# Substitutions at a nanobody interface with a *Carboxydothermus* long-chain-fatty-acid–CoA ligase

The surface covered by this nanobody (VHH) spans a charged helix face, neighbouring strands and several loops on a truncated long-chain-fatty-acid–CoA ligase from *Carboxydothermus*. Every structure and binding effect described here is computed rather than measured.

Target sequence: MTPREIEDVFYEYAEVLDVAVVGINEPLATENAVAFVVLKDKAYVEKLLEFCRTKLPPRYIPKKIIPVDFIPKTKTGKVLFGELKEKAI

Starting nanobody: QVKLEESGGGLVQAGGSLRLSCAASERTSDTHPTAWFRQAPGAEREFVAVINWRGGNTYYADSVKGRFTISRDNAKVTVYLQMNNLKREDTAVYFCAVGPTVSSRGSAEFFDYWGQGTQVTVSS

Co-folded model of the target and the binder:
């Protein structure tokens, strides 16, 4: 599955306003990733993870789901991964 | 450059309905979220609703939840705001806006392109 295909699964969850799937840990970059999500309500993080478990093969389920207020982007919509990755630490 | 044009505003009795339209000069529904904001005289501009370009997921200000519905028509490059059970407090100029970033708090600062606005007036 591509990162875009994984993100499309996140968008099936009505609480998701925005998402970016990012590989941060080199040993997990090929199978697992971190998902940064903008949620209507941050209390839904664990339910979102359970939803992903029903929809994604185990190797594509994000290692961590990190709720953020927004995902930094350029005016053309490109994700600013440097700024976003700092939030994963 | 994206140009936005709102339409559908007007005078309506309290409890009535209106549908606003936001026509874009190009198909932004595939690349950027679209939002509605409103501004009453003497007030700051406030968030009303947003629809994202992927998944079509929506988010509403608490003051309009259950009464307003944002939707889009991908075939016509148009975003709508259906406003039901209108109240006098809904009287404002309504703006559509487009930008790449959506926040959980509905920040106007993330929207780069704005329409000129359409007046909605709700009478007794």
């Amino acid at each position: 599955m591509t990162p875009r295909e994984i993100e499309d699964v996140f968008y099936e969850y009505a609480e998701v306003l925005d998402v970016a799937v990012v590989g941060i840990n080199e040993p997990l970059a090929t199978e697992n990733a971190v998902a940064f999500v903008v949620l209507k309500d941050k209390a839904y993080v664990e339910k979102l993870l359970e939803f992903c478990r029903t929809k994604l093969p185990p190797r594509y389920i994000p290692k961590k789901i990190i709720p953020v207020d927004f995902i930094p982007k350029t005016k053309t919509g490109k994700v600013l991964f440097g700024e976003l990755k700092e939030k994963a630490i | 450059q994206v140009k936005l044009e709102e339409s559908g505003g007007g005078l309506v009795q309290a409890g009535g309905s209106l549908r606003l339209s936001c026509a874009a000069s190009e198909r932004t529904s595939d690349t950027h979220p679209t939002a509605w904001f409103r501004q009453a005289p003497g007030a700051e501009r406030e968030f009303v609703a947003v629809i994202n370009w992927r998944g079509g997921n929506t988010y509403y200000a608490d003051s309009v939840k259950g009464r307003f519905t944002i939707s889009r028509d991908n075939a016509k490059v148009t975003v709508y705001l259906q406003m039901n059970n209108l109240k006098r407090e809904d009287t404002a100029v309504y703006f559509c806006a487009v930008g790449p970033t959506v926040s959980s708090r509905g920040s106007a600062e993330f929207f780069d392109y704005w329409g000129q606005g359409t007046q909605v007036t709700v009478s007794s």

Residues are numbered sequentially along each chain, without an antibody numbering scheme. Each step makes substitutions in the baseline, the best design up to that point, and is judged against it.

## 1. p.Phe110Trp + p.Asp112Pro

In the binder's third recognition loop, CDR3, Phe110 rests against target Phe70 and Asp112 against target Lys75. Modelled in complex with the target, the variant appears to bind more weakly. Trp110 still meets Phe70, but Pro112 has no lasting contact. Losing an acidic neighbour for Lys75 may be the cost, although the two substitutions are not separated.

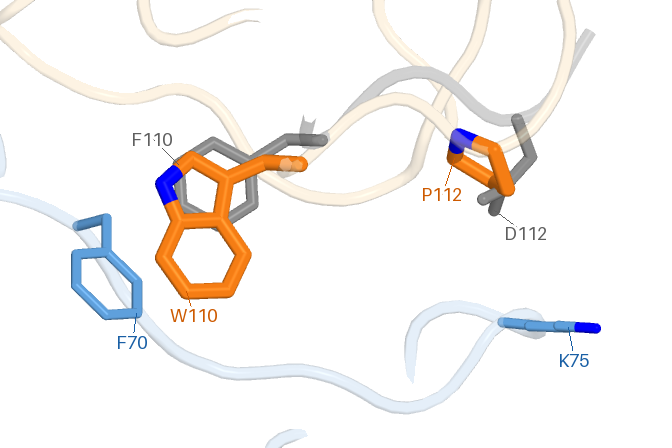
Substitutions p.Phe110Trp + p.Asp112Pro beside target Phe70 and Lys75, with old side chains gray, new ones orange and target residues blue. Dashes in these pictures mark polar contacts in a single prediction; the text goes by what most predictions agree on, which may be fewer bonds.

## 2. p.Arg54Leu + p.Pro100Val

Arg54 in CDR2 forms salt bridges with Glu7 and Asp8 on the target helix. It also lies against Tyr11 and the like-charged Arg4, whose backbone it hydrogen-bonds. Pro100 in CDR3 touches target Lys75 and hydrogen-bonds through its backbone to Lys73. With both replaced, predicted binding comes out far weaker. The variant has no reliable placement on the target. Leucine cannot form the salt bridges, a plausible cause, but valine may contribute.

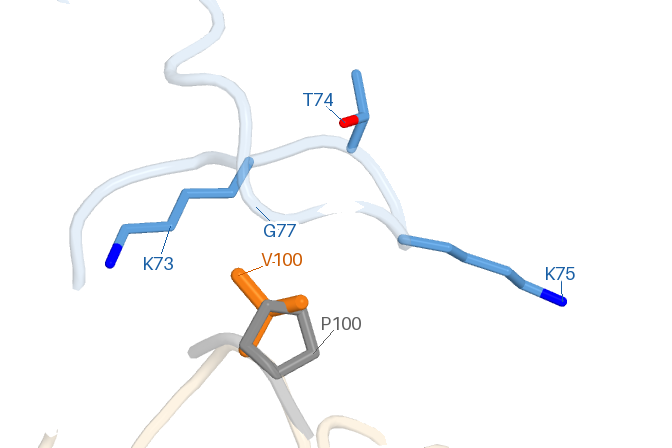
Substitution p.Pro100Val, overlaid on the baseline pose, with target Lys73, Thr74, Lys75 and Gly77.

## 3. p.Ser103Lys

Ser103 in CDR3 only grazes target Leu17, Val38, Asp69 and Phe70. The computed verdict on the lysine variant is a severely impaired binder. Lys103 lies against Asp69 without forming a salt bridge, so the site may be accommodating a long, charged side chain for little return.

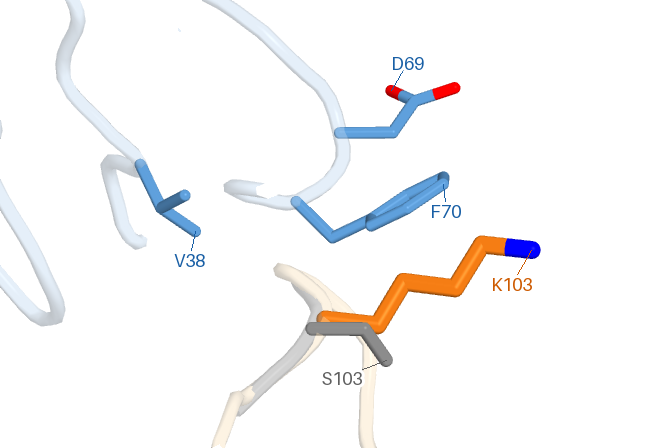
Substitution p.Ser103Lys with target Val38, Asp69 and Phe70.

## 4. p.Asn52Trp + p.Thr101Glu

Asn52 in CDR2 hydrogen-bonds to the backbone of target Leu17, and Thr101 in CDR3 contacts target Phe70. The modelled variant appears to be a much weaker binder. Its position on the target is uncertain. Tryptophan might crowd the strand, or glutamate might place a charge against an aromatic surface, but neither effect is isolated.

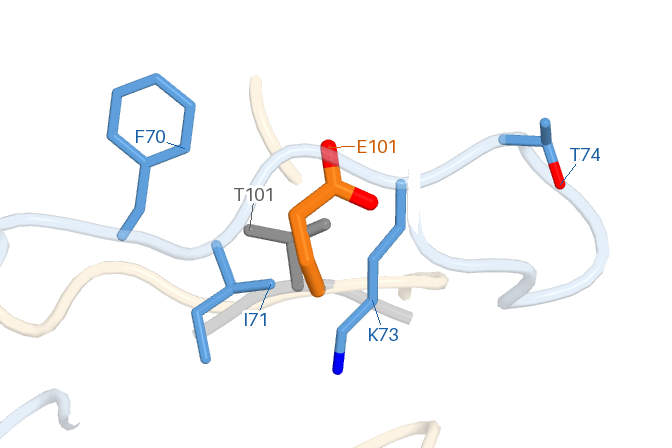
Substitution p.Thr101Glu, overlaid on the baseline pose, with target Phe70, Ile71, Lys73 and Thr74.

## 5. p.Ser103Arg

Arginine now replaces binder Ser103, with its faint contacts around target Asp69 and Phe70. Predicted binding comes out weaker than for the baseline. Arg103 nevertheless forms a salt bridge with Asp69 and leans on Phe70. These contacts may explain why it costs less than lysine, but they do not explain the loss itself.

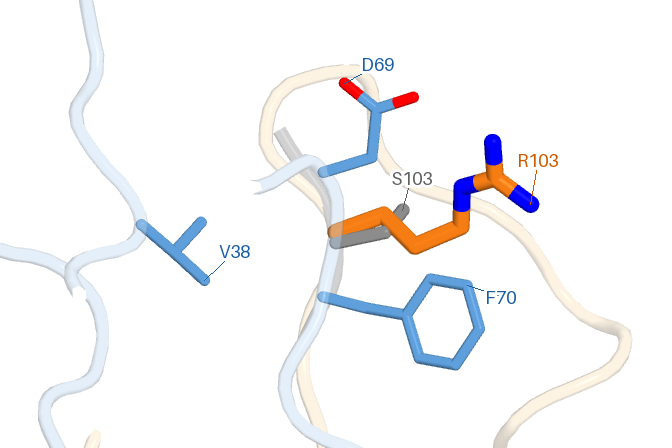
Substitution p.Ser103Arg with target Val38, Asp69 and Phe70.

## 6. p.Arg54Trp

Binder Arg54, the partner of target Glu7 and Asp8, is here changed alone. The prediction for the tryptophan variant is a greatly impaired binder. No dependable bound arrangement emerges, suggesting that a large aromatic surface cannot stand in for arginine's charge and hydrogen bonds.

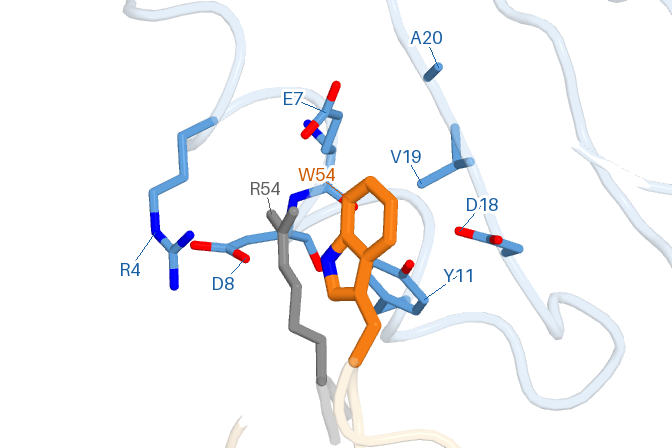
Substitution p.Arg54Trp, overlaid on the baseline pose, with target residues including Arg4, Glu7, Asp8 and Tyr11.

## 7. p.Arg54Ile

Binder Arg54 also packs against target Arg4 and Tyr11, a role that an aliphatic side chain could in principle fill. Modelled with the target, the isoleucine variant seems a far weaker binder. Its contacts cannot be assigned with confidence, but hydrophobic character alone is apparently insufficient beside the acidic residues of the helix.

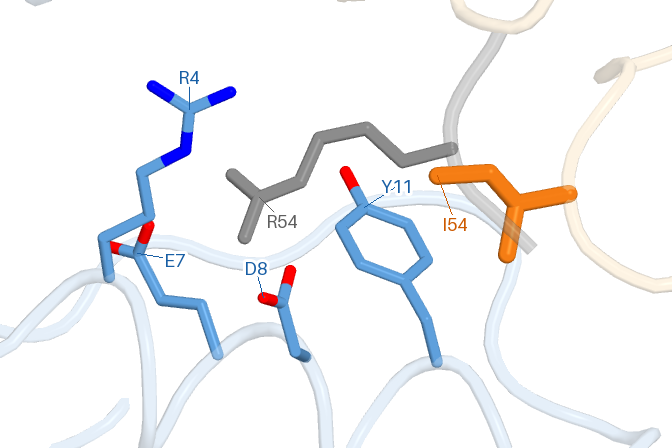
Substitution p.Arg54Ile with target Arg4, Glu7, Asp8 and Tyr11.

## 8. p.Pro100Asp + p.Thr101Tyr

In CDR3, Pro100 engages target Lys73 and Lys75, while Thr101 sits against target Phe70. With this pair of substitutions, computed binding is weaker than for the baseline. Tyr101 contacts Phe70 and Lys73, but Asp100 scarcely reaches either lysine. Two hydrogen bonds to the target backbone also disappear, from binder Asn57 to Tyr13 and from binder Ser104 to Asp69, which suggests a shift in how the nanobody sits.

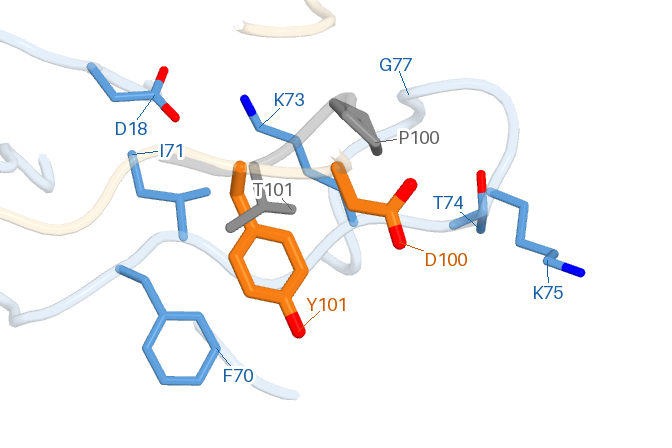
Substitutions p.Pro100Asp + p.Thr101Tyr with target residues including Phe70, Lys73 and Lys75.

## 9. p.Arg54Ser

Serine puts a small polar group where binder Arg54 spans target Arg4, Glu7, Asp8 and Tyr11. The computed verdict is a severely impaired binder. Again the complex has no trustworthy geometry. Since aromatic, aliphatic and small polar replacements all fare badly, arginine's combination of reach and positive charge is probably what matters.

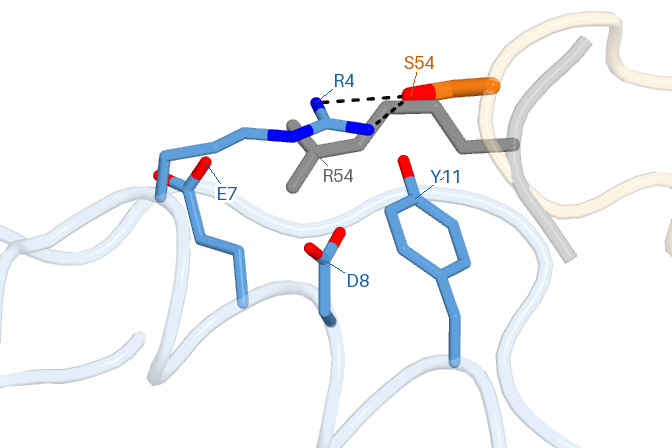
Substitution p.Arg54Ser with target Arg4, Glu7, Asp8 and Tyr11.

## 10. p.Asp30Glu + p.Ser103Asn

Asp30 in CDR1 has no persistent target contact, and Ser103 in CDR3 only brushes the surface around target Asp69. In the modelled complex, the variant appears to bind more strongly, and it becomes the baseline. Glu30, longer by one methylene group, forms a salt bridge with target Arg4, while Asn103 settles against Asp69. Binder Ser104 trades its backbone hydrogen bond with Asp69 for contact with target Lys40. Both substitutions plausibly help through added reach, but this step cannot divide the credit.

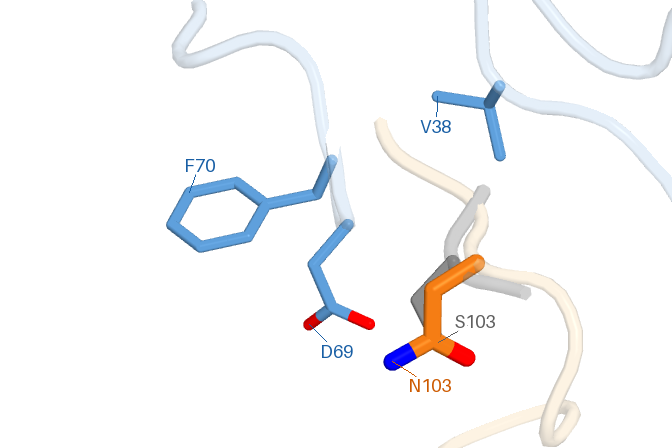
Substitution p.Ser103Asn with target Val38, Asp69 and Phe70.

## 11. p.Gly55Leu + p.Asn57Ser

In CDR2, Gly55 lightly touches target Tyr11, and Asn57 hydrogen-bonds to the target backbone at Tyr11, Tyr13 and Val16. With these substitutions, predicted binding comes out far weaker. No binding mode is well defined. Serine may be too short to reproduce the amide's bonds, or leucine may not fit where glycine does.

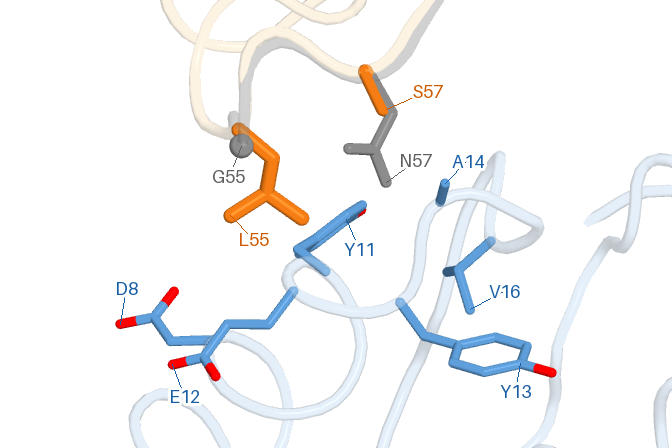
Substitutions p.Gly55Leu + p.Asn57Ser, overlaid on the baseline pose, with target residues including Tyr11, Tyr13 and Val16.

## 12. p.Tyr59Asn

Tyr59 in CDR2 lies against target Leu17 and Lys40. The prediction for the asparagine variant is an improved binder, and the substitution is carried forward. Asn59 touches the same two residues, so the ring seems dispensable, although the contacts do not explain the gain.

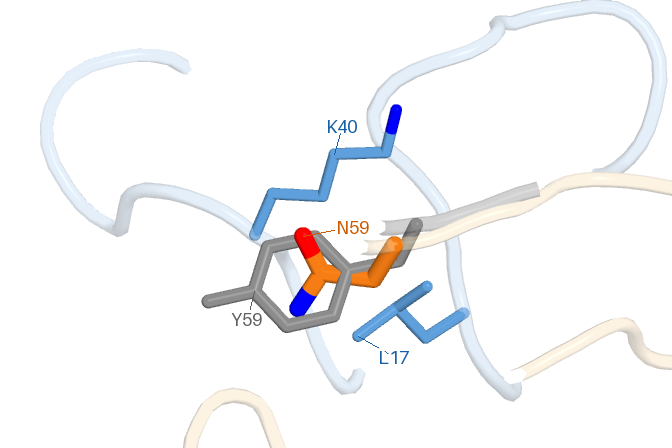
Substitution p.Tyr59Asn with target Leu17 and Lys40.

## 13. p.Pro100Ala

Binder Pro100 now rests on target Lys73 and Lys75, retaining its backbone hydrogen bond to Lys73. The modelled alanine variant seems no different as a binder, and proline is kept. Ala100 holds only the Lys75 contact, while binder Thr101 leaves target Phe70 and hydrogen-bonds to the backbone of Ile71. These losses and gains may roughly cancel.

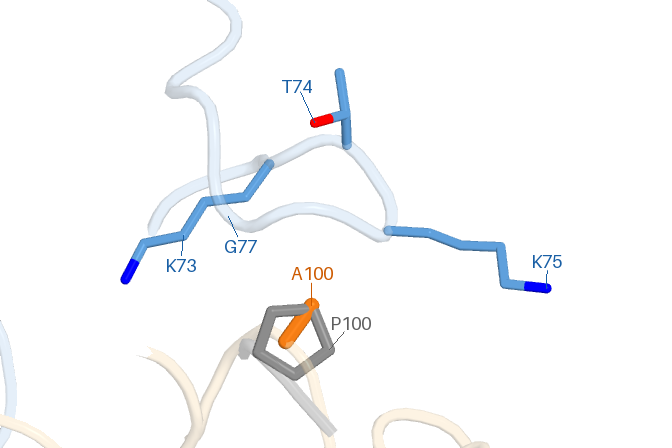
Substitution p.Pro100Ala with target Lys73, Thr74, Lys75 and Gly77.

## 14. p.Pro100Ala + p.Asn103Ser

Alanine again replaces binder Pro100 beside the target lysines, while binder Asn103, which contacts target Asp69, reverts to serine. Computed binding comes out weaker than for the baseline. Ala100 touches Lys75, Ser103 makes only marginal contacts, and binder Ser104 loses target Lys40. New hydrogen bonds from binder Thr101 to target Asp18 and Ile71 apparently fail to compensate. Because alanine alone is about neutral, the comparison supports a contribution from Asn103.

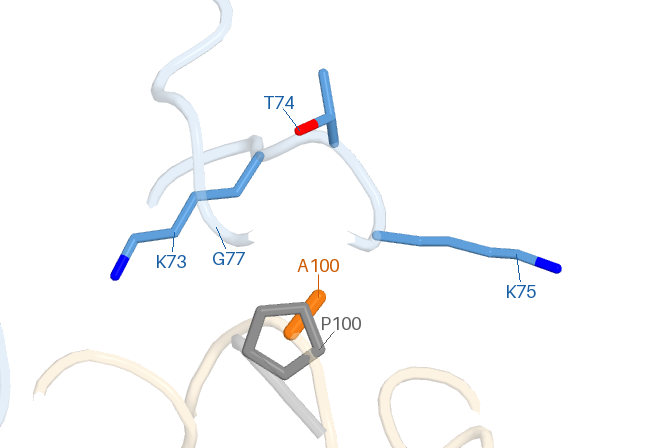
Substitution p.Pro100Ala in the double variant, with target Lys73, Thr74, Lys75 and Gly77.

## 15. p.Pro33Phe

Pro33 in CDR1 makes no stable contact with the target. The computed verdict on phenylalanine is an improved binder, which becomes the baseline. Phe33 packs against Leu17 and Asp18 on the target strand, probably covering surface that proline cannot reach. CDR3 adjusts as well: Val102 loses target Leu17, and Thr101 exchanges target Phe70 for contact with Lys73 and a hydrogen bond to the Ile71 backbone.

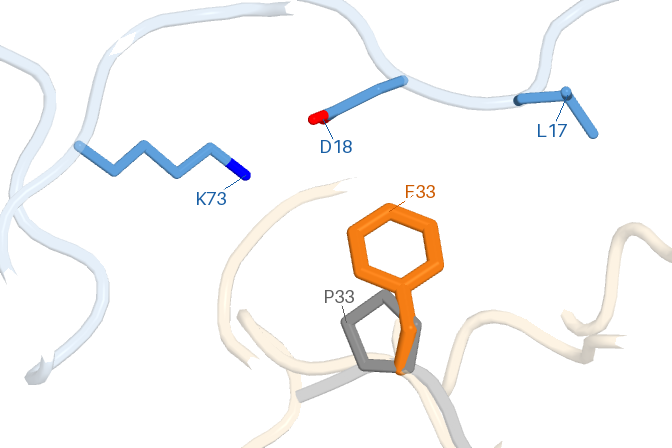
Substitution p.Pro33Phe with target Leu17, Asp18 and Lys73.

## 16. p.Pro100Asp

An acidic side chain replaces binder Pro100, which hydrogen-bonds to target Lys73 and touches Lys75. Predicted binding comes out about equal to the baseline, which is retained. Asp100 preserves the backbone bond and meets target Gly77, but forms no salt bridge, and binder His32 loses its contacts with target Lys75 and Thr76. This tolerance points toward Tyr101 as the liability in step 8, though the baselines differ.

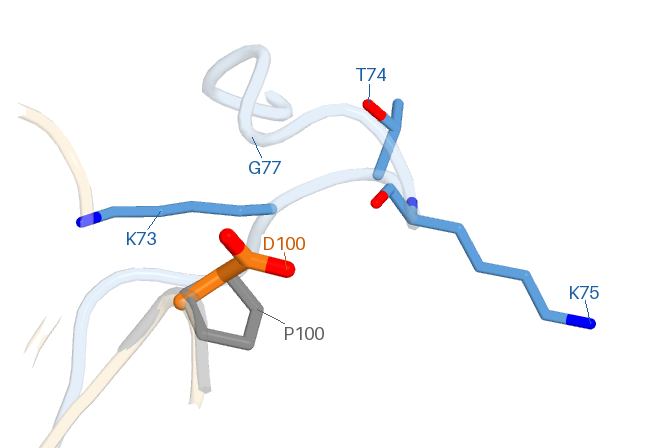
Substitution p.Pro100Asp with target Lys73, Thr74, Lys75 and Gly77.

## The resulting design

The best design carries p.Asp30Glu + p.Pro33Phe + p.Tyr59Asn + p.Ser103Asn. It is predicted to bind far better than the starting nanobody, and its interface is modelled with confidence.

Final nanobody: QVKLEESGGGLVQAGGSLRLSCAASERTSETHFTAWFRQAPGAEREFVAVINWRGGNTNYADSVKGRFTISRDNAKVTVYLQMNNLKREDTAVYFCAVGPTVNSRGSAEFFDYWGQGTQVTVSS

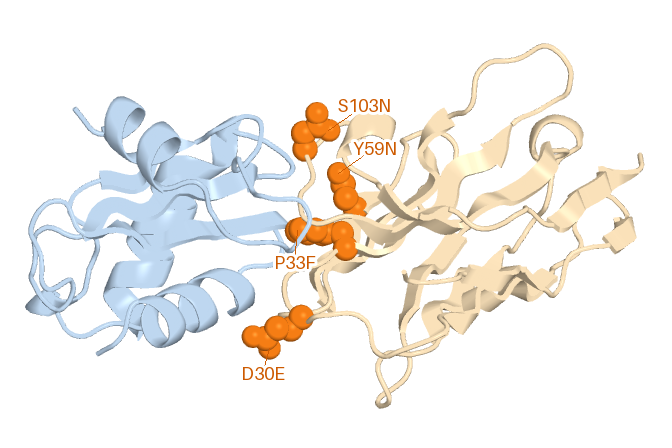
The final complex, with the target pale blue, the binder pale orange and side chains that differ from the start as orange spheres.

## What the predictions favor

At the target helix, the predictions favor complementary charges with enough reach. Binder Arg54, paired with Glu7 and Asp8, is the clearest requirement, since every replacement tried brings a large predicted loss. Binder Glu30 pairs with Arg4, although its separate value is untested. The CDR2 amides Asn52 and Asn57 hydrogen-bond to the target backbone and seem worth keeping, as does Gly55, on evidence from paired substitutions only.

Around target Leu17, an aromatic side chain is favored at binder position 33, and asparagine over tyrosine at 59. Beside target Asp69, position 103 does best with a compact neutral amide, while lysine and arginine are disfavored despite their complementary charge. Position 100 accepts alanine or aspartate without predicted gain. Further CDR3 contacts in the final model include Phe110 against target Phe70, and salt bridges from Arg105 to target Asp69 and from Asp112 to target Lys75.

Overall, the predictions favor preserving the polar anchors of CDR2 and adding well-fitted contacts at lightly engaged positions, and they argue against choosing a charged side chain merely because an opposite charge lies nearby.